# Nanobody swaps against a RinA family phage transcriptional regulator

Target, a RinA family phage transcriptional regulator from Enterococcaceae: MGRNDYLINELDRKFANYYNYNKEIAIRKEELKMREADENIGGGKSNIRSNPVELQVIKELSDPYIVNRQLWKKGIKETLEEQDEEVKVLMELKYWGTDSWMDWASFGKKHGYSKPTIYRIRQKVLFGFARKIGEIN

Starting nanobody, numbered sequentially along the chain: QVKLEESGGGLVQAGGSLRLSCAASGRTSRINVMGWFRQTPGKERELVAAINWNIDITHYADSVKGRFTISRDNAKSTVYLQMNSLKPEDTAVYYCAAWGNPNYFKYWGPGTQVTVSS

A model of the two together, with the target as the first chain:
């Protein structure tokens, strides 16, 4: 298995998870609220008092779990908006639609694409996404 | 240590625009989040806008959504607040703030006055 195959599979999983990111982010935000009392210990040297609403905003903006999922969600949306309509529809069907159960070769055959062609389309889309999220140049 | 210096405040007529800048110096590689607060005399300080320093994920107070835009230029270690469609109720001292790593330290600028006349 080549390095590109490993990367493509990782990007594939992120892309497929698109409609779950909002729920995952919301759950994490609630987890951060539950820890608020334990994190009210002043570690900074500021004379300015922080209120709980401001602290929650800063925690959410700093949290790697939330930050990464917002980045991936935005990257997927922007990647699809850049595709022509035919490719966008293909990706929606394969990742989130009625064809999501199919492997890529079978999906390509159903929609009139050879195996090399559907894998080329997949790779182009996923590498476009990878560039938007900083995984490749 | 991080030092913050605001600029761009002043007097403007209602409906006008201002652009605030906050230049950071010192150990700026440790900044995770920067933001703008504002305060009027006798009132609590209010978070106006904040941005993740490494990616463009932002937060805005409801009172400024659609009118204010926060942005960053990491090469200049600077965050900006573009304030459009200004109202008299936007009159305040605006403070730049930065949060870093390790957690919980924060730095504040001295503030810059924004006055919006009707």
């Amino acid at each position: 298995m080549g390095r590109n195959d490993y990367l493509i599979n990782e990007l594939d999983r992120k892309f497929a998870n698109y409609y779950n990111y909002n729920k995952e982010i919301a759950i994490r935000k609630e987890e951060l609220k539950m820890r608020e009392a334990d994190e009210n210990i002043g570690g900074g040297k500021s004379n300015i008092r922080s209120n709980p609403v401001e602290l929650q905003v800063i925690k959410e903006l700093s949290d790697p779990y939330i930050v990464n999922r917002q980045l991936w969600k935005k990257g997927i949306k922007e990647t699809l908006e850049e595709q022509d309509e035919e490719v966008k529809v293909l990706m929606e069907l394969k990742y989130w639609g009625t064809d999501s159960w199919m492997d890529w070769a079978s999906f390509g055959k159903k929609h009139g694409y050879s195996k090399p062609t559907i894998y080329r389309i997949r790779q182009k889309v996923l590498f476009g996404f990878a560039r938007k999220i900083g995984e490749i140049n | 240590q991080v030092k913050l210096e605001e600029s761009g405040g002043g007097l403007v007529q209602a409906g006008g625009s201002l652009r605030l800048s906050c230049a950071a110096s010192g150990r700026t590689s440790r900044i995770n989040v920067m933001g703008w607060f504002r305060q009027t005399p006798g009132k609590e300080r209010e978070l106006v806008a904040a941005i993740n320093w490494n990616i463009d994920i932002t937060h805005y107070a409801d009172s400024v959504k659609g009118r204010f835009t926060i942005s960053r230029d990491n090469a200049k270690s600077t965050v900006y607040l573009q304030m459009n469609s200004l109202k008299p109720e936007d009159t305040a001292v605006y403070y730049c703030a930065a949060w870093g790593n390790p957690n919980y330290f924060k730095y504040w600028g001295p503030g810059t006055q924004v006055t919006v006349s009707s």

All structures and binding effects described here were computed, not measured.

## I to L at position 51, N to E at position 52, D to W at position 56

Compared with the starting design, the binder carrying these swaps showed a predicted loss of affinity. In CDR2, N52 had hydrogen-bonded to the backbone of target L61, while I51 and D56 had grazed target L61 and K74, respectively. The mutant had no reliable pose. Glutamate may have lost that hydrogen bond, but no single swap could be blamed.

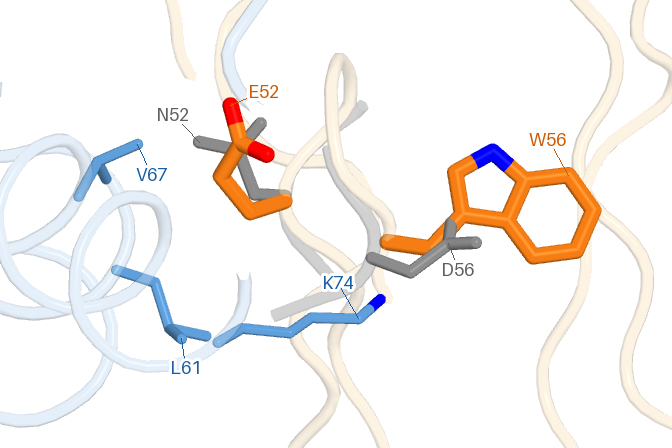
N to E at position 52 and D to W at position 56 beside target L61, V67 and K74, with old side chains gray, new ones orange and target residues blue. Throughout, dashed lines are the polar contacts of just the one model drawn; the description keeps to bonds found in a majority of the models.

## H to N at position 59

I read H to N at position 59 as a loss for predicted binding. The CDR2 histidine had rested on target V57, and with asparagine no dependable pose emerged. A small polar amide probably covered the valine less well than a ring.

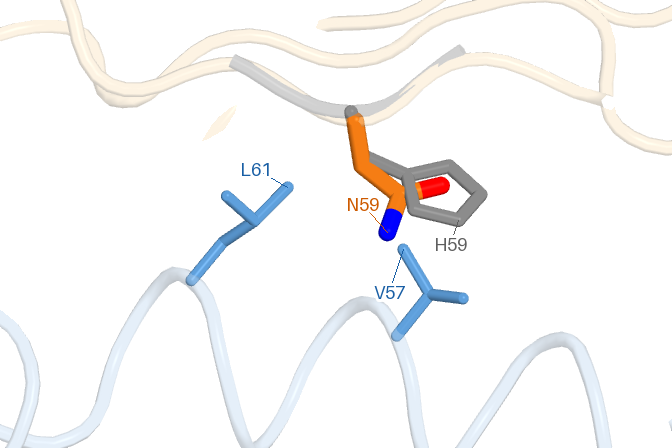
H to N at position 59, with target V57 and L61.

## V to E at position 33, A to W at position 50, T to V at position 58, Y to K at position 104

The sequence containing these swaps was predicted to bind more loosely. Binder V33 in CDR1 had packed against target L61, which A50 and T58 only brushed, and Y104 in CDR3 had lain against target E39. The mutant's placement was uncertain. Charge or extra bulk beside the leucine may have interfered.

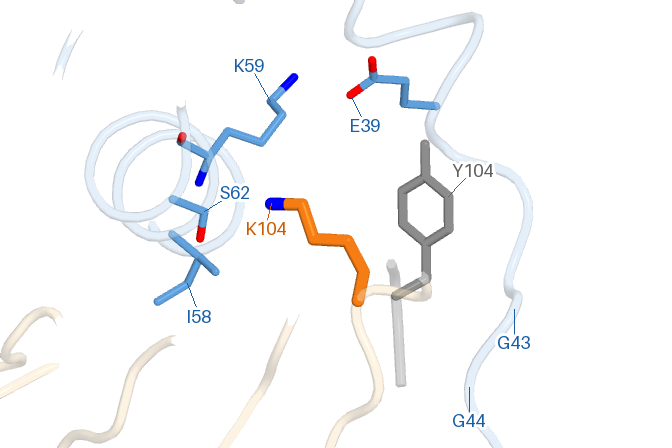
Y to K at position 104, laid onto the earlier design's pose, with target E39, I58, K59 and S62.

## A to V at position 50, I to L at position 51, I to V at position 57

After these CDR2 swaps, the modelled binder held the target more loosely than the running best, with no trustworthy pose. Binder I57 had covered target L61, V67 and Q70, whereas A50 and I51 hardly reached L61. Shortening the best-connected of these side chains was a plausible cause.

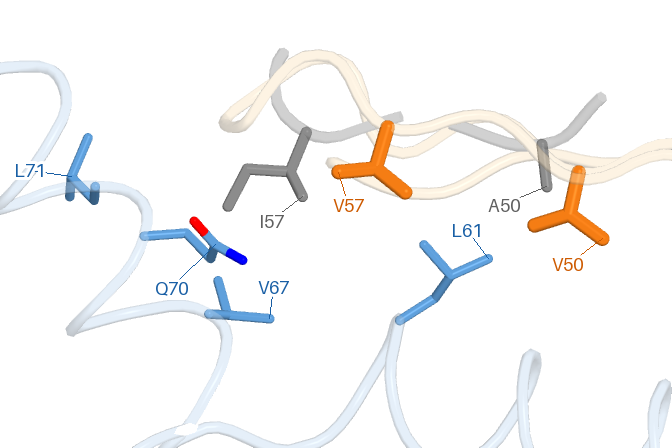
I to V at position 57 and A to V at position 50, with target L61, V67, Q70 and L71.

## V to S at position 33, N to Y at position 52, H to W at position 59

When evaluated, these swaps hurt predicted binding and left the pose unresolved. They replaced the valine against target L61, the asparagine bonded to its backbone and the histidine on target V57. The cost could have come from lost packing, a lost hydrogen bond or crowding.

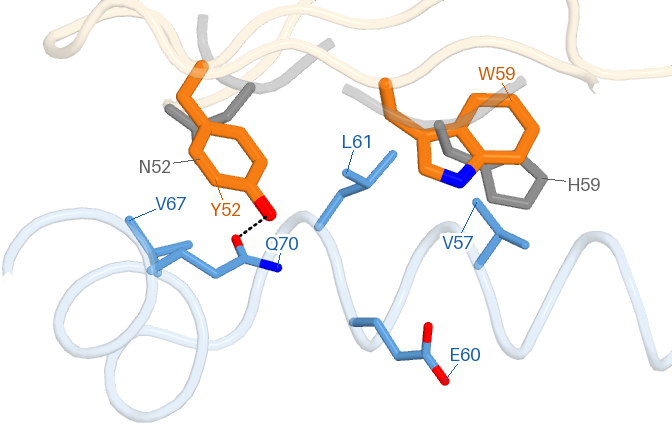
N to Y at position 52 and H to W at position 59, with target V57, E60, L61 and Q70.

## R to N at position 30, V to Q at position 33, K to H at position 106

Relative to the running best, this mutant lost predicted affinity and could not be placed reliably. Binder R30 had made no lasting contact, and K106 in CDR3 had only skimmed target S46. I therefore suspected the polar glutamine replacing V33 against target L61.

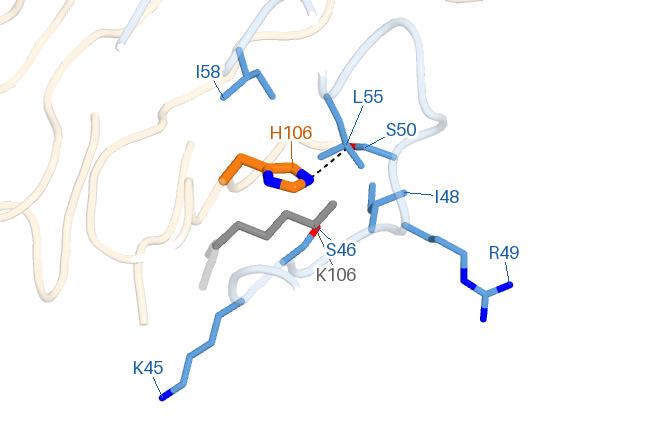
K to H at position 106, with target K45, S46, I48 and R49.

## I to Y at position 57

I saw I to Y at position 57 as a large gain for predicted binding, and it became the running best. Isoleucine had contacted target L61, V67 and Q70; tyrosine lay against L61, I66 and Q70. Binder D56 also gained a salt bridge to target K74. The broad ring probably filled this largely hydrophobic helical surface better.

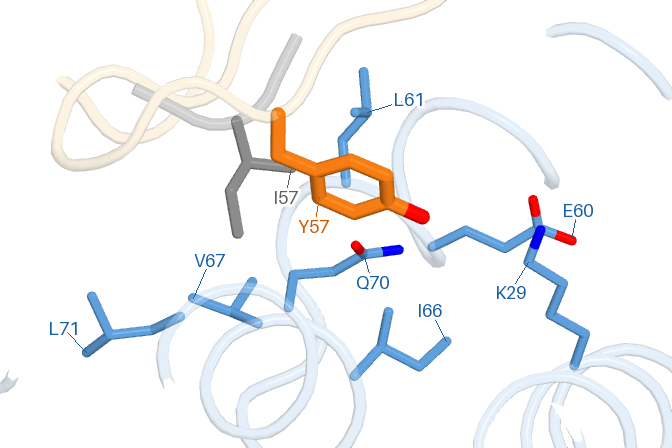
I to Y at position 57, with target L61, I66, V67 and Q70.

## N to A at position 32, M to V at position 34, Y to F at position 57, F to E at position 105

The sequence containing these swaps bound with about unchanged tightness in the model and was not kept. Binder F57 retained the tyrosine's contacts and added target V67, suggesting that the hydroxyl was dispensable. Position 32 still grazed target S62, position 34 stayed out of contact, and position 105 lost its faint touch on target I48. Elsewhere, binder V33 and H59 gained packing while I55 left target L71.

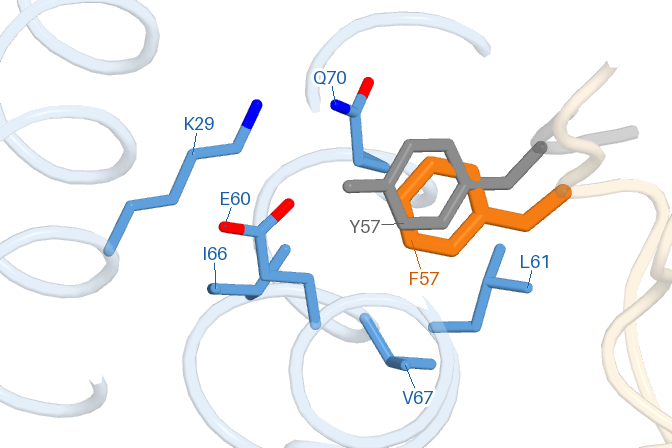
Y to F at position 57, with target L61, I66, V67 and Q70.

## V to I at position 33, Y to H at position 57, Y to E at position 104

After these swaps, the binder was predicted to hold on far more loosely, and no credible pose remained. Binder V33 had contacted target L61 and S62, Y57 had covered L61, I66 and Q70, and Y104 had by then settled on I48. Histidine and glutamate may both have been too polar for these surfaces.

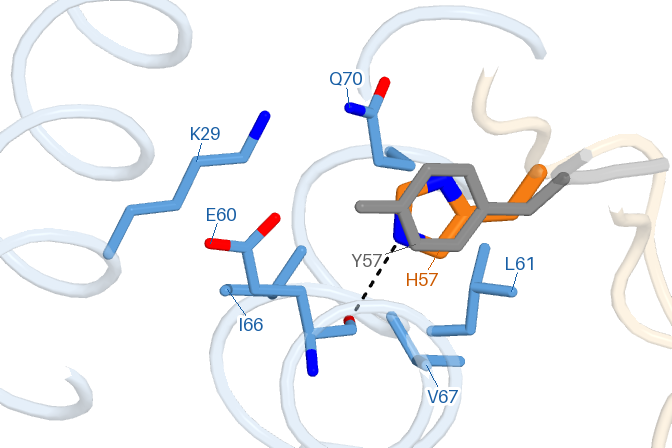
Y to H at position 57, with target L61, I66 and Q70.

## T to D at position 58, Y to F at position 104, K to E at position 106

Evaluated together, these swaps helped predicted binding and were carried forward. Binder F104 traded the tyrosine's contact with target I48 for L55, I58 and K59, and V33 also reached I58. Position 58 still just brushed target L61, while position 106 moved its light contact from target K45 to I48. Better hydrophobic packing or added negative charge near basic target residues could have explained the gain.

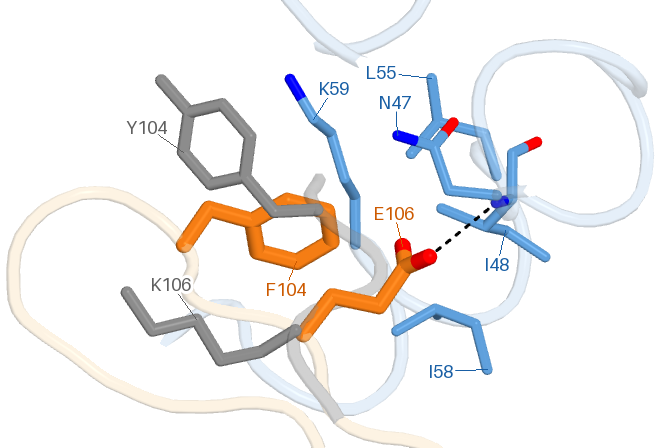
Y to F at position 104 and K to E at position 106, the old binder laid onto the new pose, with target I48, L55, I58 and K59.

## W to I at position 99

Against the running best, the binder carrying W to I at position 99 showed lower predicted affinity. Both CDR3 side chains met target I58, but the pose shifted. Binder V33 lost target I58 and S62, and framework L47 lost a backbone hydrogen bond to target E54. A new salt bridge from binder R45 to E54 and packing of binder F105 on I58 apparently did not compensate.

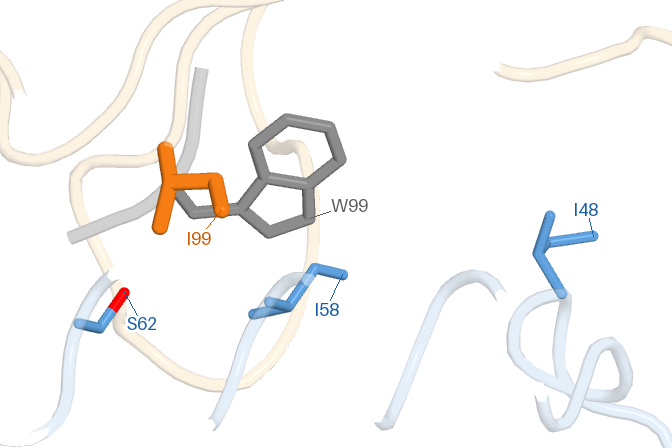
W to I at position 99, with target I48, I58 and S62.

## Y to F at position 57

To my eye, Y to F at position 57 was a non-event for predicted binding, so tyrosine stayed. Phenylalanine kept target L61, I66, V67 and Q70 and added E60, while binder E106 gained a hydrogen bond to target S46. This isolated swap indicated that the ring mattered more than its hydroxyl.

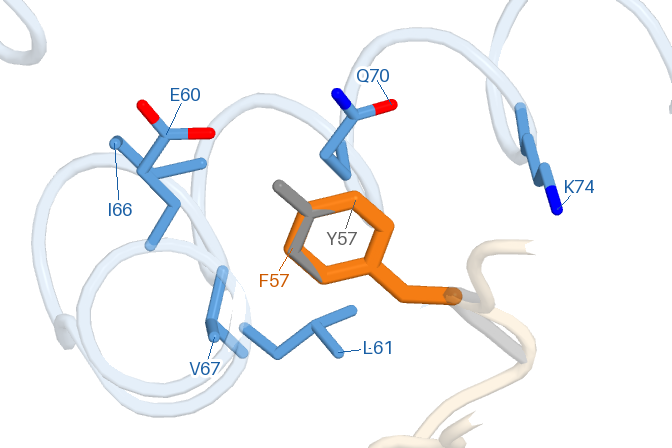
Y to F at position 57, with target E60, L61, I66, V67 and Q70.

## Y to V at position 57

The sequence containing Y to V at position 57 bound more loosely in the prediction. Valine kept target V67 and Q70 and picked up L71, but lost L61 and I66. The salt bridge from binder D56 to target K74 also disappeared. Hydrophobicity alone seemed insufficient without the ring's reach.

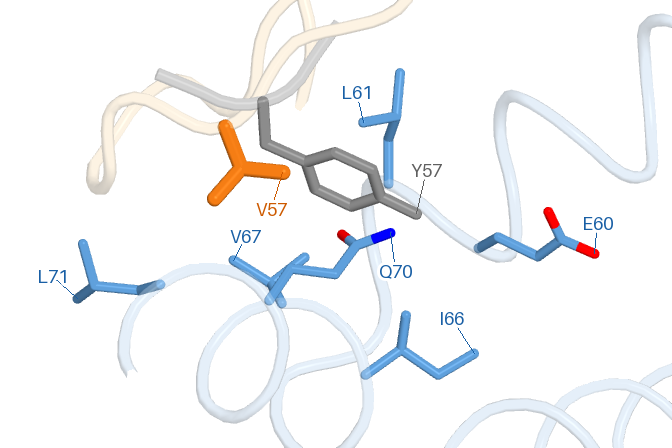
Y to V at position 57, with target L61, I66, V67, Q70 and L71.

## R to G at position 30, N to A at position 32, W to I at position 99, N to M at position 101

After these swaps, the modelled binder held on more tightly and became the running best. Binder I99 touched target I48 as well as I58, and M101 packed against target S62 where asparagine had made no stable contact. In CDR1, position 30 stayed clear of the target and position 32 still grazed S62.

Binder R45 bonded to target E54 and the S46 backbone, and H59 reached L61, although binder L47 left E54 and F104 left I58. Since isoleucine at 99 had been unfavorable alone, the gain seemed to need its companions, perhaps the methionine.

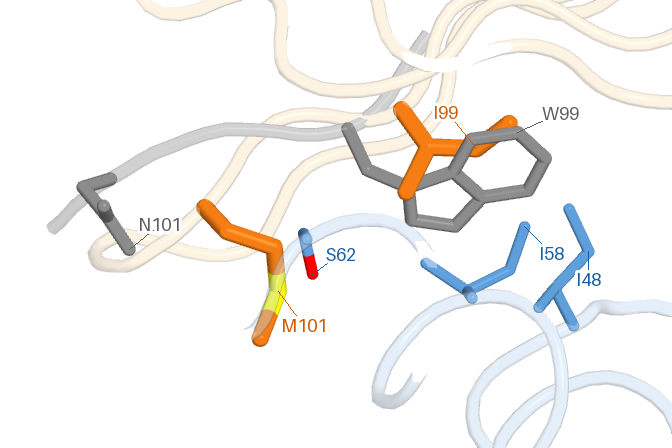
W to I at position 99 and N to M at position 101, with target I48, I58 and S62.

## I to F at position 51

On evaluation, I to F at position 51 badly hurt predicted binding. Either side chain scarcely met target L61, yet the pose moved. Binder V33, F37 and H59 lost target I58, I48 and L61, respectively, while F105 gained I58. The bulky ring may have distorted the base of CDR2.

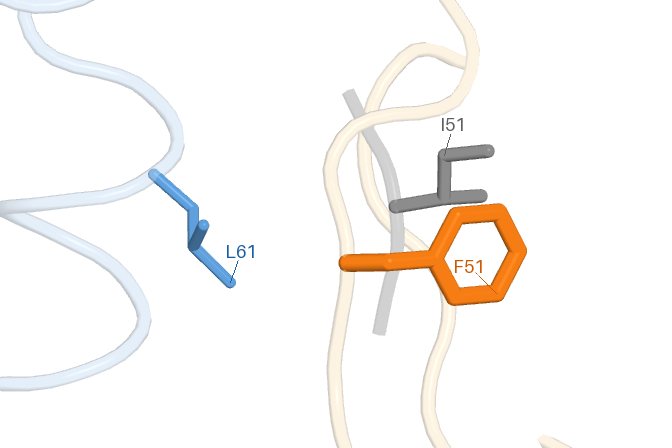
I to F at position 51, with target L61.

## V to T at position 33, I to L at position 99, F to L at position 104

Compared with the running best, this mutant showed a large predicted loss of affinity and no reliable pose. Binder V33 had packed against target I58 and L61, I99 against I48 and I58, and F104 against I48 and R49. Though conservative, the swaps together may have spoiled a close hydrophobic fit.

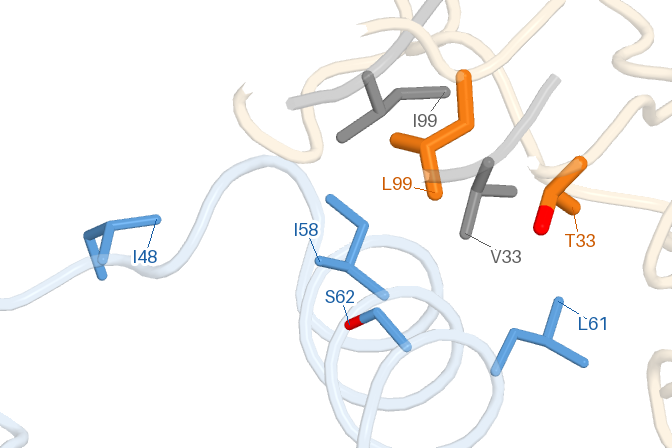
V to T at position 33 and I to L at position 99, with target I48, I58 and L61.

## What the predictions favor

The best design carried G30, A32, Y57, D58, I99, M101, F104 and E106. Its interface was confidently modelled, and its predicted binding was far better than the start's.

Final sequence: QVKLEESGGGLVQAGGSLRLSCAASGRTSGIAVMGWFRQTPGKERELVAAINWNIDYDHYADSVKGRFTISRDNAKSTVYLQMNSLKPEDTAVYYCAAIGMPNFFEYWGPGTQVTVSS

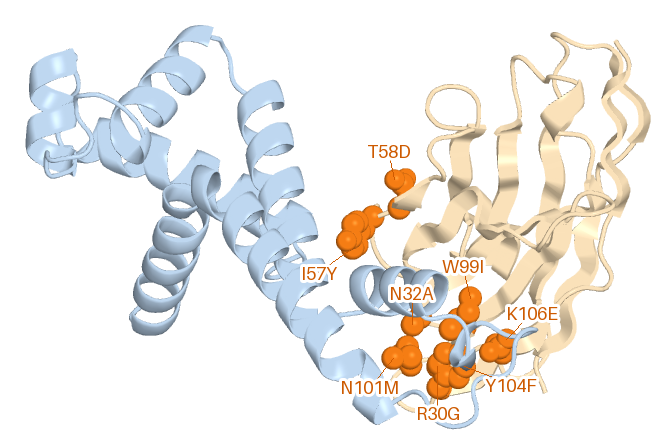
The final complex, with the target pale blue, the binder pale orange and side chains that differ from the start as orange spheres.

The predictions favored hydrophobic coverage of the target's helical surface. The clearest preference was for tyrosine or phenylalanine at binder position 57, over target L61, I66 and Q70. Binder V33, H59, I99 and F104 covered target I48, V57, I58 and L61 between them, supported by framework F37, L47 and W108. Binder I55 met target V67 and L71, and M101 met S62.

Polar contacts completed the interface: salt bridges from binder D56 to target K74 and from binder R45 to target E54, and hydrogen bonds from binder N52 and E106 to the target backbone.

The predictions disfavored a small side chain at 57, asparagine at 59, phenylalanine at 51 and isoleucine at 99 as a lone swap. Every mutant replacing V33 or N52 also fared worse, though always alongside other swaps, so keeping both was the cautious choice.